This site asked a binder to cover nonpolar side chains and exposed backbone on neighboring helices and strands, while also accommodating an aspartate and several arginines. The target was an HTH cro/C1-type domain-containing protein from Rhizobiaceae, possibly a single domain of it. All structures were computed models, and the effects on binding were predicted from them, not measured.

Target sequence: MTYMVYIDQYGQLEIMGQGARETILTPALCRAARGLLDWTQTDLAEKAAVSRSTIRDYEGRHHDIHRATEAQLRLAFEEGGVKFVEIEGTGTGLCLPTA

Starting minibinder, 79 residues: GVEELEELLREVRRNPPQWRPLLRFLRRGLREAWARGRPEDAVAYTRMLAEGNGIRDEVHDAEEAAAARASGRSPRRHQ

A model of the two together, with the target as the first chain:
């Protein structure tokens, strides 16, 4: 799920809905999202119902993962509150919005 | 800036148990980057979080290995 982002006139981060462009999970983004949520690989495994070894191998770039597994990981991160924000020309930034 | 973050990351790699304050600093920096409307900085902090949490994984794996050794059979012969 992809979000478009801009900064409004008050300096507040505004996340515009669900964008059409899909942000692809990568090993680095997976590791970063765990870091943002303060999750170990074991924590993610439990939350996503995926084996820890699958996560370890994916993050170590030993194996790609199926789209179904990727969806499980993304769902777990989204349920944890993380937003994946594509910044055109720069890359993907993670956001954990405050209330 | 980013150069200062890179140096901090290198320092923590030499003393890995300091991953917790590193991650707290990176999370705060990421939040501040968004609040200040600096999305390029947010992307940079995101990349650093990946590296910082990698250090946490290494420490966590070492602690698990040590715990397994302590709960397994005999300890090393030089105790």
């Amino acid at each position: 799920m992809t979000y478009m982002v801009y900064i409004d006139q008050y300096g507040q981060l505004e996340i515009m809905g669900q964008g059409a462009r899909e942000t692809i999970l990568t090993p680095a983004l997976c590791r970063a999202a765990r870091g943002l949520l303060d999750w170990t690989q074991t924590d993610l495994a439990e939350k996503a119902a995926v084996s820890r070894s699958t996560i370890r191998d994916y993050e170590g770039r030993h194996h790609d993962i199926h789209r179904a597994t990727e969806a499980q990981l993304r769902l777990a991160f989204e349920e944890g509150g993380v937003k994946f924000v594509e910044i055109e020309g720069t890359g993907t930034g993670l956001c954990l919005p405050t209330a | 800036g980013v150069e200062e973050l890179e140096e901090l990351l290198r320092e923590v790699r030499r003393n890995p148990p300091q991953w917790r304050p590193l991650l707290r600093f990176l999370r705060r920096g990421l939040r501040e980057a968004w609040a200040r409307g600096r999305p390029e900085d947010a992307v940079a902090y995101t990349r650093m979080l990946a590296e910082g949490n990698g250090i946490r994984d290494e420490v966590h794996d070492a602690e698990e290995a040590a715990a397994a050794r302590a709960s397994g059979r005999s300890p090393r012969r030089h105790q």

The binder's second helix laid Leu30 and Trp34 on nonpolar target surface and paired Arg27 with target Asp38. Its third helix ran from the target's strands, across the helix bearing Ala32, to the charged target residues Arg34, Asp38 and Arg52. All mutations below were in the binder, each made on the incumbent, the best design up to that point.

## Candidate 1

With V43Y+T46L+N53Q+D61W, the modelled interface deteriorated sharply. Binder Val43 had rested against target Ile87 and Thr90 to Thr92, Thr46 and Asn53 had hydrogen-bonded to target backbone, and Asp61 had paired with target Arg52. The candidate could not be placed reliably. Four larger side chains may have crowded the third helix's binding face, but none could be blamed individually.

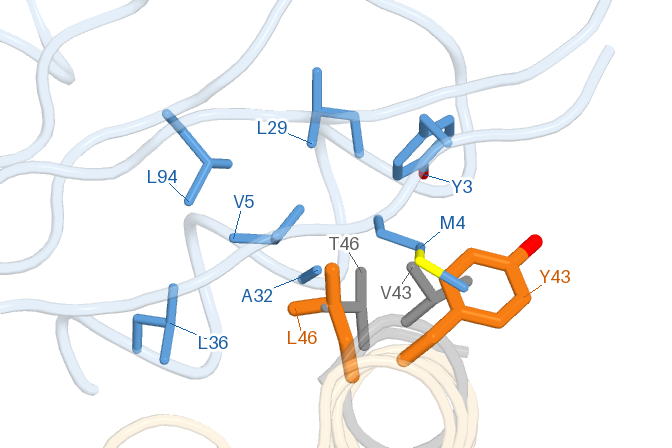
T46L and V43Y near target Ala32, Leu36 and Leu94, with old side chains gray, new ones orange and target residues blue. These views use one predicted model apiece and draw its polar contacts as dashes; the description keeps to bonds found in a majority of the models.

## Candidate 2

R56I+D57W was predicted to impair binding severely. Binder Arg56 had given target Asp38 both a salt bridge and a backbone hydrogen bond, whereas Ile56 made no lasting contact. Binder Trp57 lay against target Thr40, replacing a salt bridge to target Arg34. That packing, and a new hydrogen bond between binder Ala50's backbone and target Arg31, apparently could not repay the lost charge pairs.

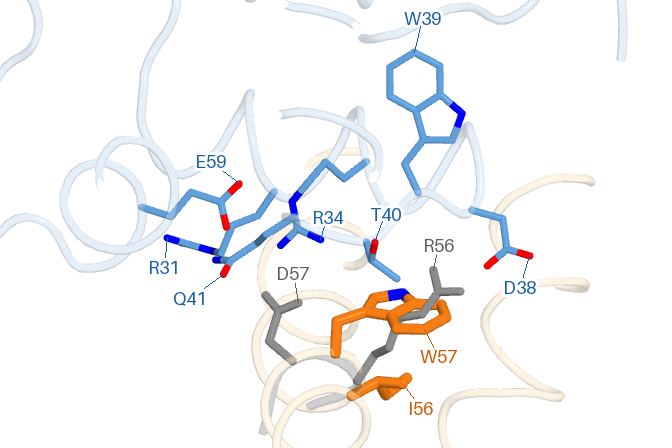
R56I and D57W beside target Arg34, Asp38 and Thr40.

## Candidate 3

A42E+D57L brought a large predicted loss. Binder Ala42 had only grazed target Gly93, and Asp57 had paired with target Arg34. No dependable binding geometry emerged. Glutamate may have fitted poorly beside the target strand, while leucine offered the arginine no polar partner.

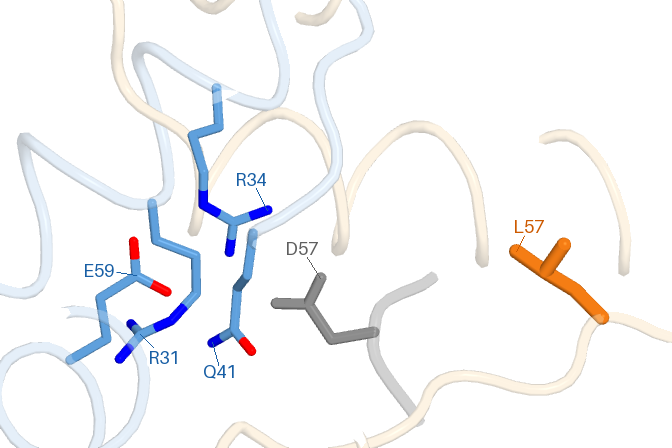
D57L overlaid on the earlier pose, near target Arg31, Arg34, Gln41 and Glu59.

## Candidate 4

A50G+R77P left predicted binding essentially unchanged, and the starting design remained the incumbent. Binder Ala50 had nestled against target Ala28, Arg31 and Ala32, which glycine merely brushed. Loop position 77 made no persistent contact in either form. The alanine's methyl group therefore seemed dispensable.

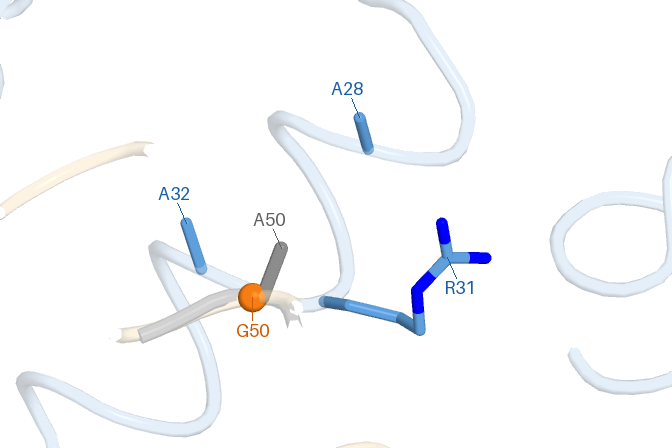
A50G opposite target Ala28, Arg31 and Ala32.

## Candidate 5

R27Q+R56A+D57E+D61K was predicted to destabilize the complex greatly. Binder Gln27 reduced a salt bridge with target Asp38 to a hydrogen bond, Ala56 let go of that aspartate, and Lys61 lost the pairing with target Arg52. Binder Glu57 kept the bridge to target Arg34. New contacts, from binder Arg24 to target Asp38 and binder Pro39 to target Ile7 and Leu13, apparently fell short of compensating.

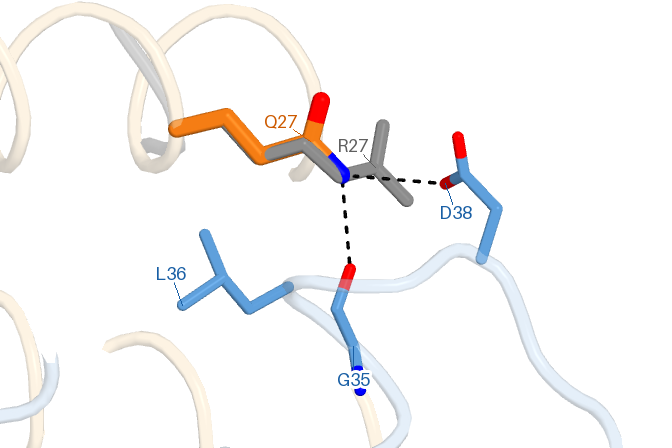
R27Q beside target Gly35, Leu36 and Asp38.

## Candidate 6

R14G+A50G was expected neither to help nor to hurt, and was not kept. Position 14, in the binder's first helix, had no stable contact before or after. Binder Gly50 again only skimmed the target helix, supporting the inference that alanine's packing there added little.

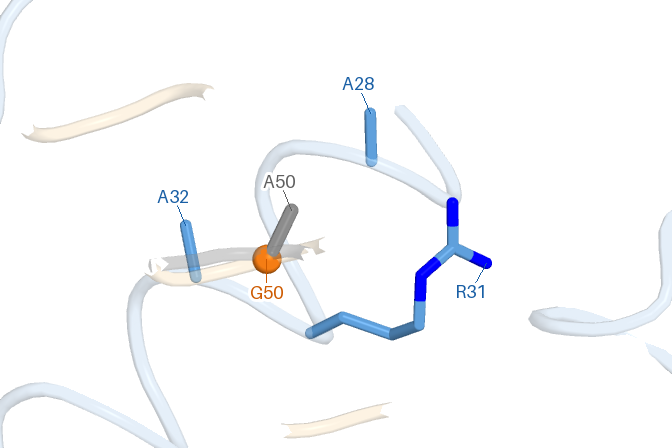
A50G facing target Ala28, Arg31 and Ala32.

## Candidate 7

A50V+N53Q made the modelled interface deteriorate badly. Binder Val50 touched target Ala28 and Ala32 but no longer Arg31. Binder Gln53 lay against target Arg31 and Gly35 without asparagine's backbone hydrogen bond, and binder Leu49 gained contact with Gly35. The branched valine may have hindered the helices' close approach, although its effect was not separated from glutamine's.

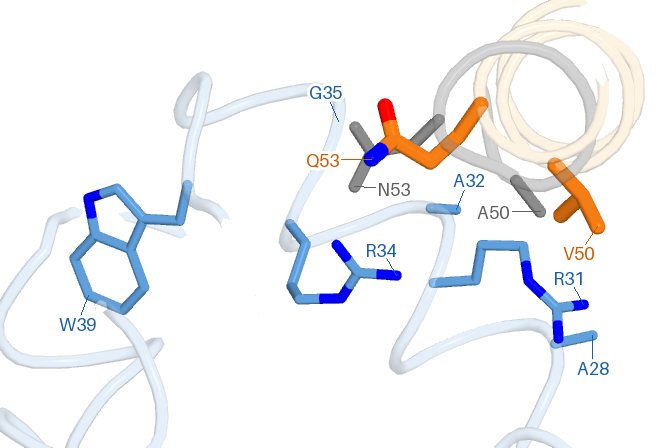
A50V and N53Q with target Ala28, Arg31, Ala32 and Gly35.

## Candidate 8

L30R+V43I was expected to hurt binding severely. Binder Leu30 had sat against target Leu36 and Leu94, a nonpolar setting ill suited to a charge. Isoleucine also added bulk where binder Val43 had met the target's strands. Either could have been responsible, since the candidate found no trustworthy placement.

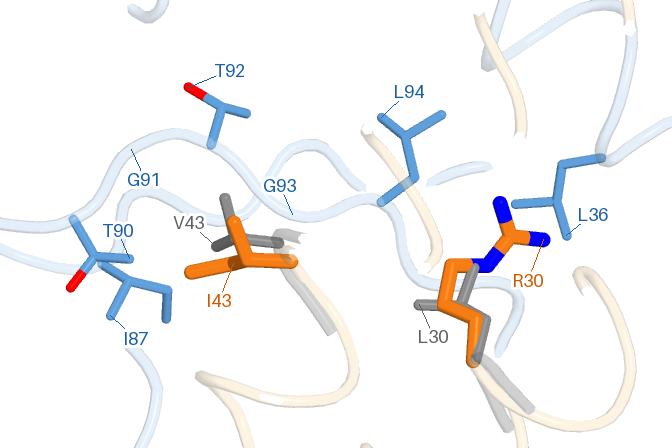
L30R and V43I overlaid on the earlier pose, near target Leu36, Ile87 and Leu94.

## Candidate 9

For G37V+A50L, the predicted loss was large. The bound arrangement was uncertain, but leucine probably overfilled the space beside target Ala28, Arg31 and Ala32, consistent with valine's poor showing and the tolerance of glycine. Binder Gly37 had made no steady contact, though valine could have strained its loop.

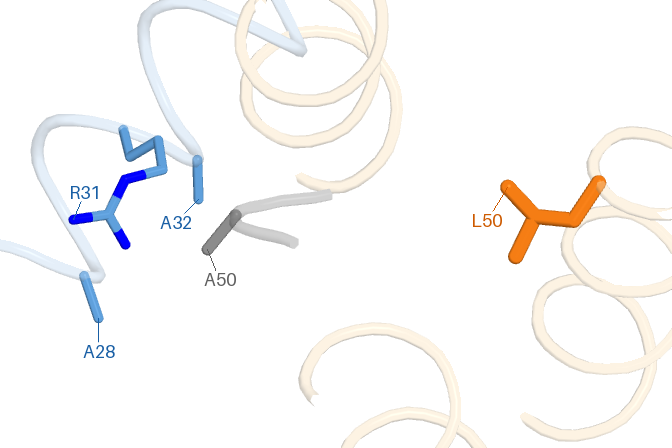
A50L overlaid on the earlier pose, against target Ala28, Arg31 and Ala32.

## Candidate 10

T46Y+R56F was predicted to impair binding greatly. Binder Thr46 had fitted against target Leu94 and hydrogen-bonded to its backbone, a close approach that tyrosine would struggle to copy. Phenylalanine could not reproduce binder Arg56's salt bridge to target Asp38. Without a reliable model of the complex, both explanations remained inferences.

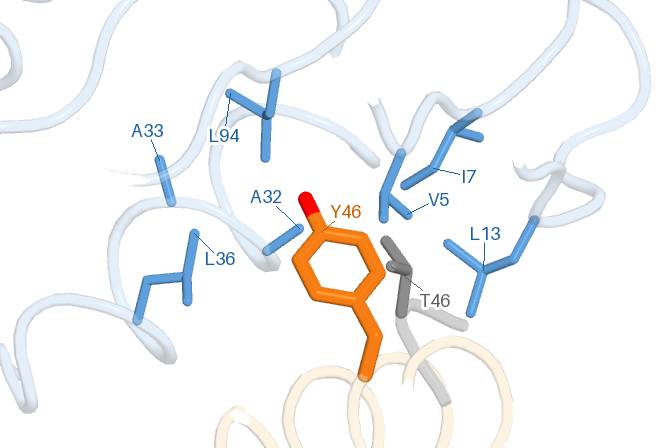
T46Y among target Ala32, Ala33, Leu36 and Leu94.

## Candidate 11

With E40K+A50G+N53Q+D57T, the modelled interface improved, and this candidate became the incumbent. Binder Gln53 gave up asparagine's bond to the backbone of target Arg31, but lay along target Arg31, Arg34 and Gly35 and hydrogen-bonded to the backbone of target Trp39. Binder Thr57 held target Arg34 by a hydrogen bond instead of a salt bridge. Binder Lys40 and Pro39 leaned on target Thr90 and Ile7 respectively, while binder Arg56 lost its packing against target Asp38.

Glutamine had not made the Trp39 bond alongside Val50, so the lightly touching Gly50 may have given it room to settle. No single mutation could be credited with the gain.

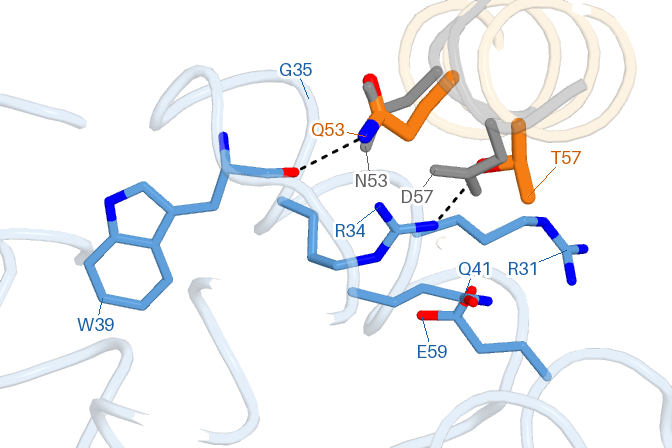
N53Q and D57T with target Arg31, Arg34, Gly35 and Trp39.

## Candidate 12

R10P+F25L was predicted to improve binding further, and both mutations were carried into the new incumbent. Neither position 10, in the binder's first helix, nor position 25, in its second, held a lasting target contact before or after. The contacts did not explain the gain, though a change in the binder's own fold was possible.

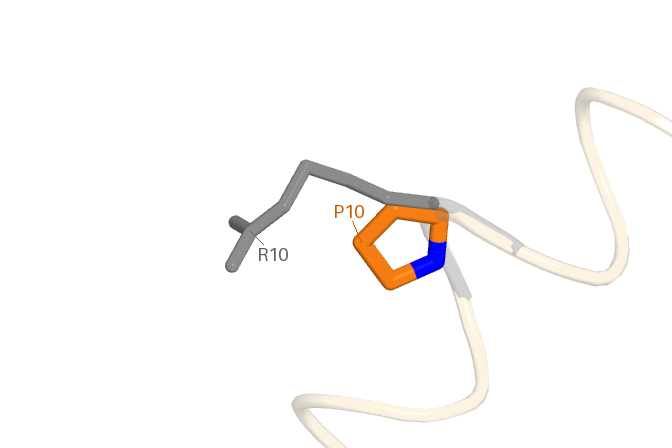
R10P, with no target residue near enough to be drawn.

## Candidate 13

R27L+T46S+L49Q+E64Y was predicted to destabilize the complex severely. The mutations removed binder charges that had paired with target Asp38 and Arg52, trimmed the threonine beside target Leu94, and put a polar amide where leucine had covered target Ala32 and Leu36. No convincing placement emerged, and these possible costs could not be separated.

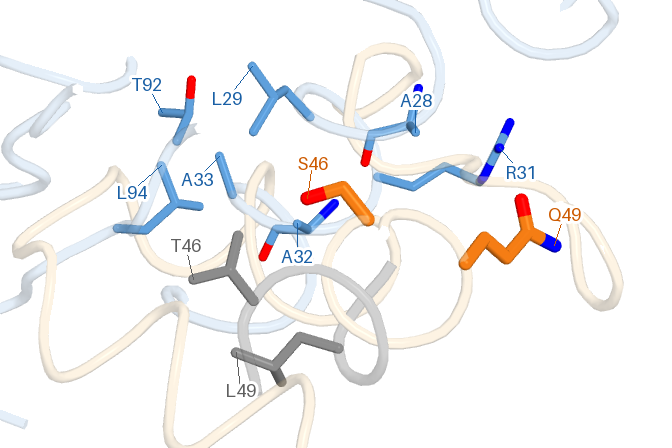
T46S and L49Q overlaid on the earlier pose, near target Ala32, Thr92 and Leu94.

## Candidate 14

K40A+R76P was about neutral for predicted binding, so the incumbent stayed. Binder Lys40 by now only grazed target Thr90, as did alanine, suggesting that the lysine contributed little. Loop position 76 formed no steady contact either way. Binder Thr46 lost its packing against target Gly93 without evident cost.

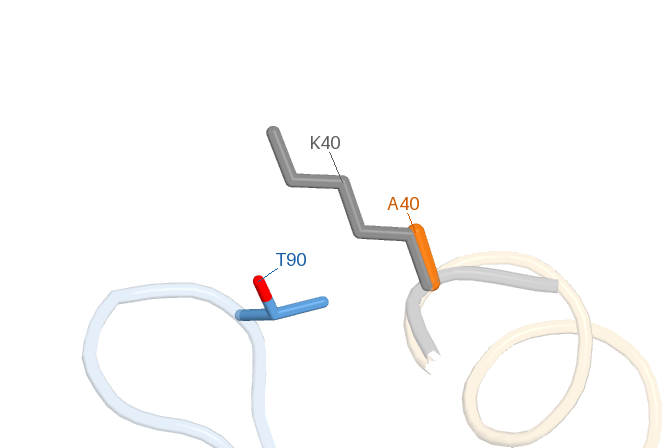
K40A beside target Thr90.

## Candidate 15

R31E+V43K+Q53R+E64Q produced a large predicted loss. Lysine put a charge where binder Val43 had met target Ile87, arginine replaced binder Gln53 beside two target arginines, and Gln64 removed a charge that had paired with target Arg52. The binder's own Arg31 had made no persistent contact. Charge burial and repulsion were plausible causes, but the complex could not be modelled with confidence.

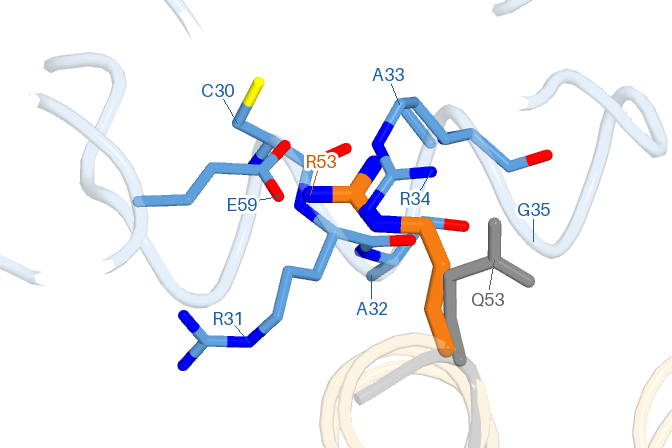
Q53R overlaid on the earlier pose, near target Arg31, Arg34 and Gly35.

## Candidate 16

L49Q+D61S was expected to hurt binding greatly. Binder Leu49 had covered target Ala32 and Leu36, and binder Asp61 had formed a salt bridge with target Arg52. The candidate's position on the target was unresolved. Lost nonpolar packing, the lost charge pair or both could have accounted for the result.

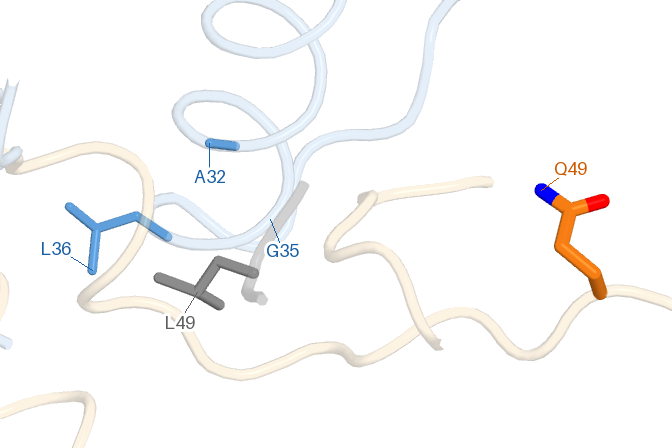
L49Q overlaid on the earlier pose, beside target Ala32, Gly35 and Leu36.

## The resulting design

The best design overall was candidate 12, which carried R10P+F25L+E40K+A50G+N53Q+D57T. Its interface was modelled with confidence, and it was predicted to bind better than the start.

Final sequence: GVEELEELLPEVRRNPPQWRPLLRLLRRGLREAWARGRPKDAVAYTRMLGEGQGIRTEVHDAEEAAAARASGRSPRRHQ

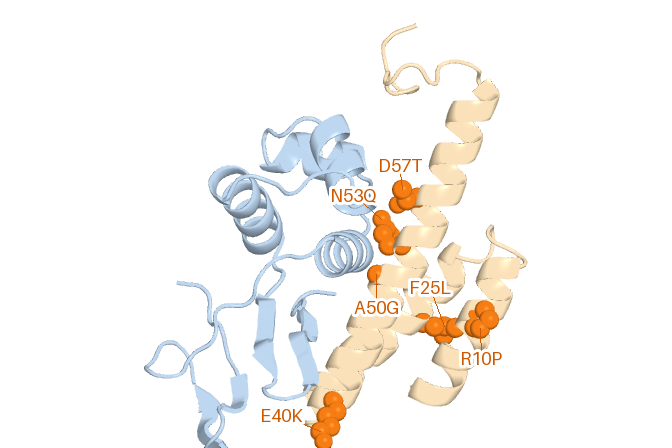
The final complex, with the target pale blue, the binder pale orange and side chains that differ from the start as orange spheres.

## What the predictions favored

The predictions favored a nonpolar center, with binder Leu30 and Leu49 over target Leu36 and a compact Val43 against the strands. Binder Trp34 and Thr46 combined packing with hydrogen bonds to the backbone of target Leu94, and binder Pro39 met target Ile87, although Trp34 and Pro39 were never varied. Binder position 50 suited glycine or alanine, and Gln53 reached the backbone of target Trp39 in designs that also carried Gly50 and Thr57.

Around that center, the favored designs kept binder Arg27 and Arg56 for target Asp38, binder Asp61 and Glu64 for target Arg52, and a small polar residue at 57 for target Arg34. Because mutations always came in groups, these preferences remained inferences. The predictions argued against extra bulk at binder positions 43, 46 and 50, polar or charged side chains at 30, 43 and 49, a positive charge at 53, and removing the partners of target Asp38 and Arg52.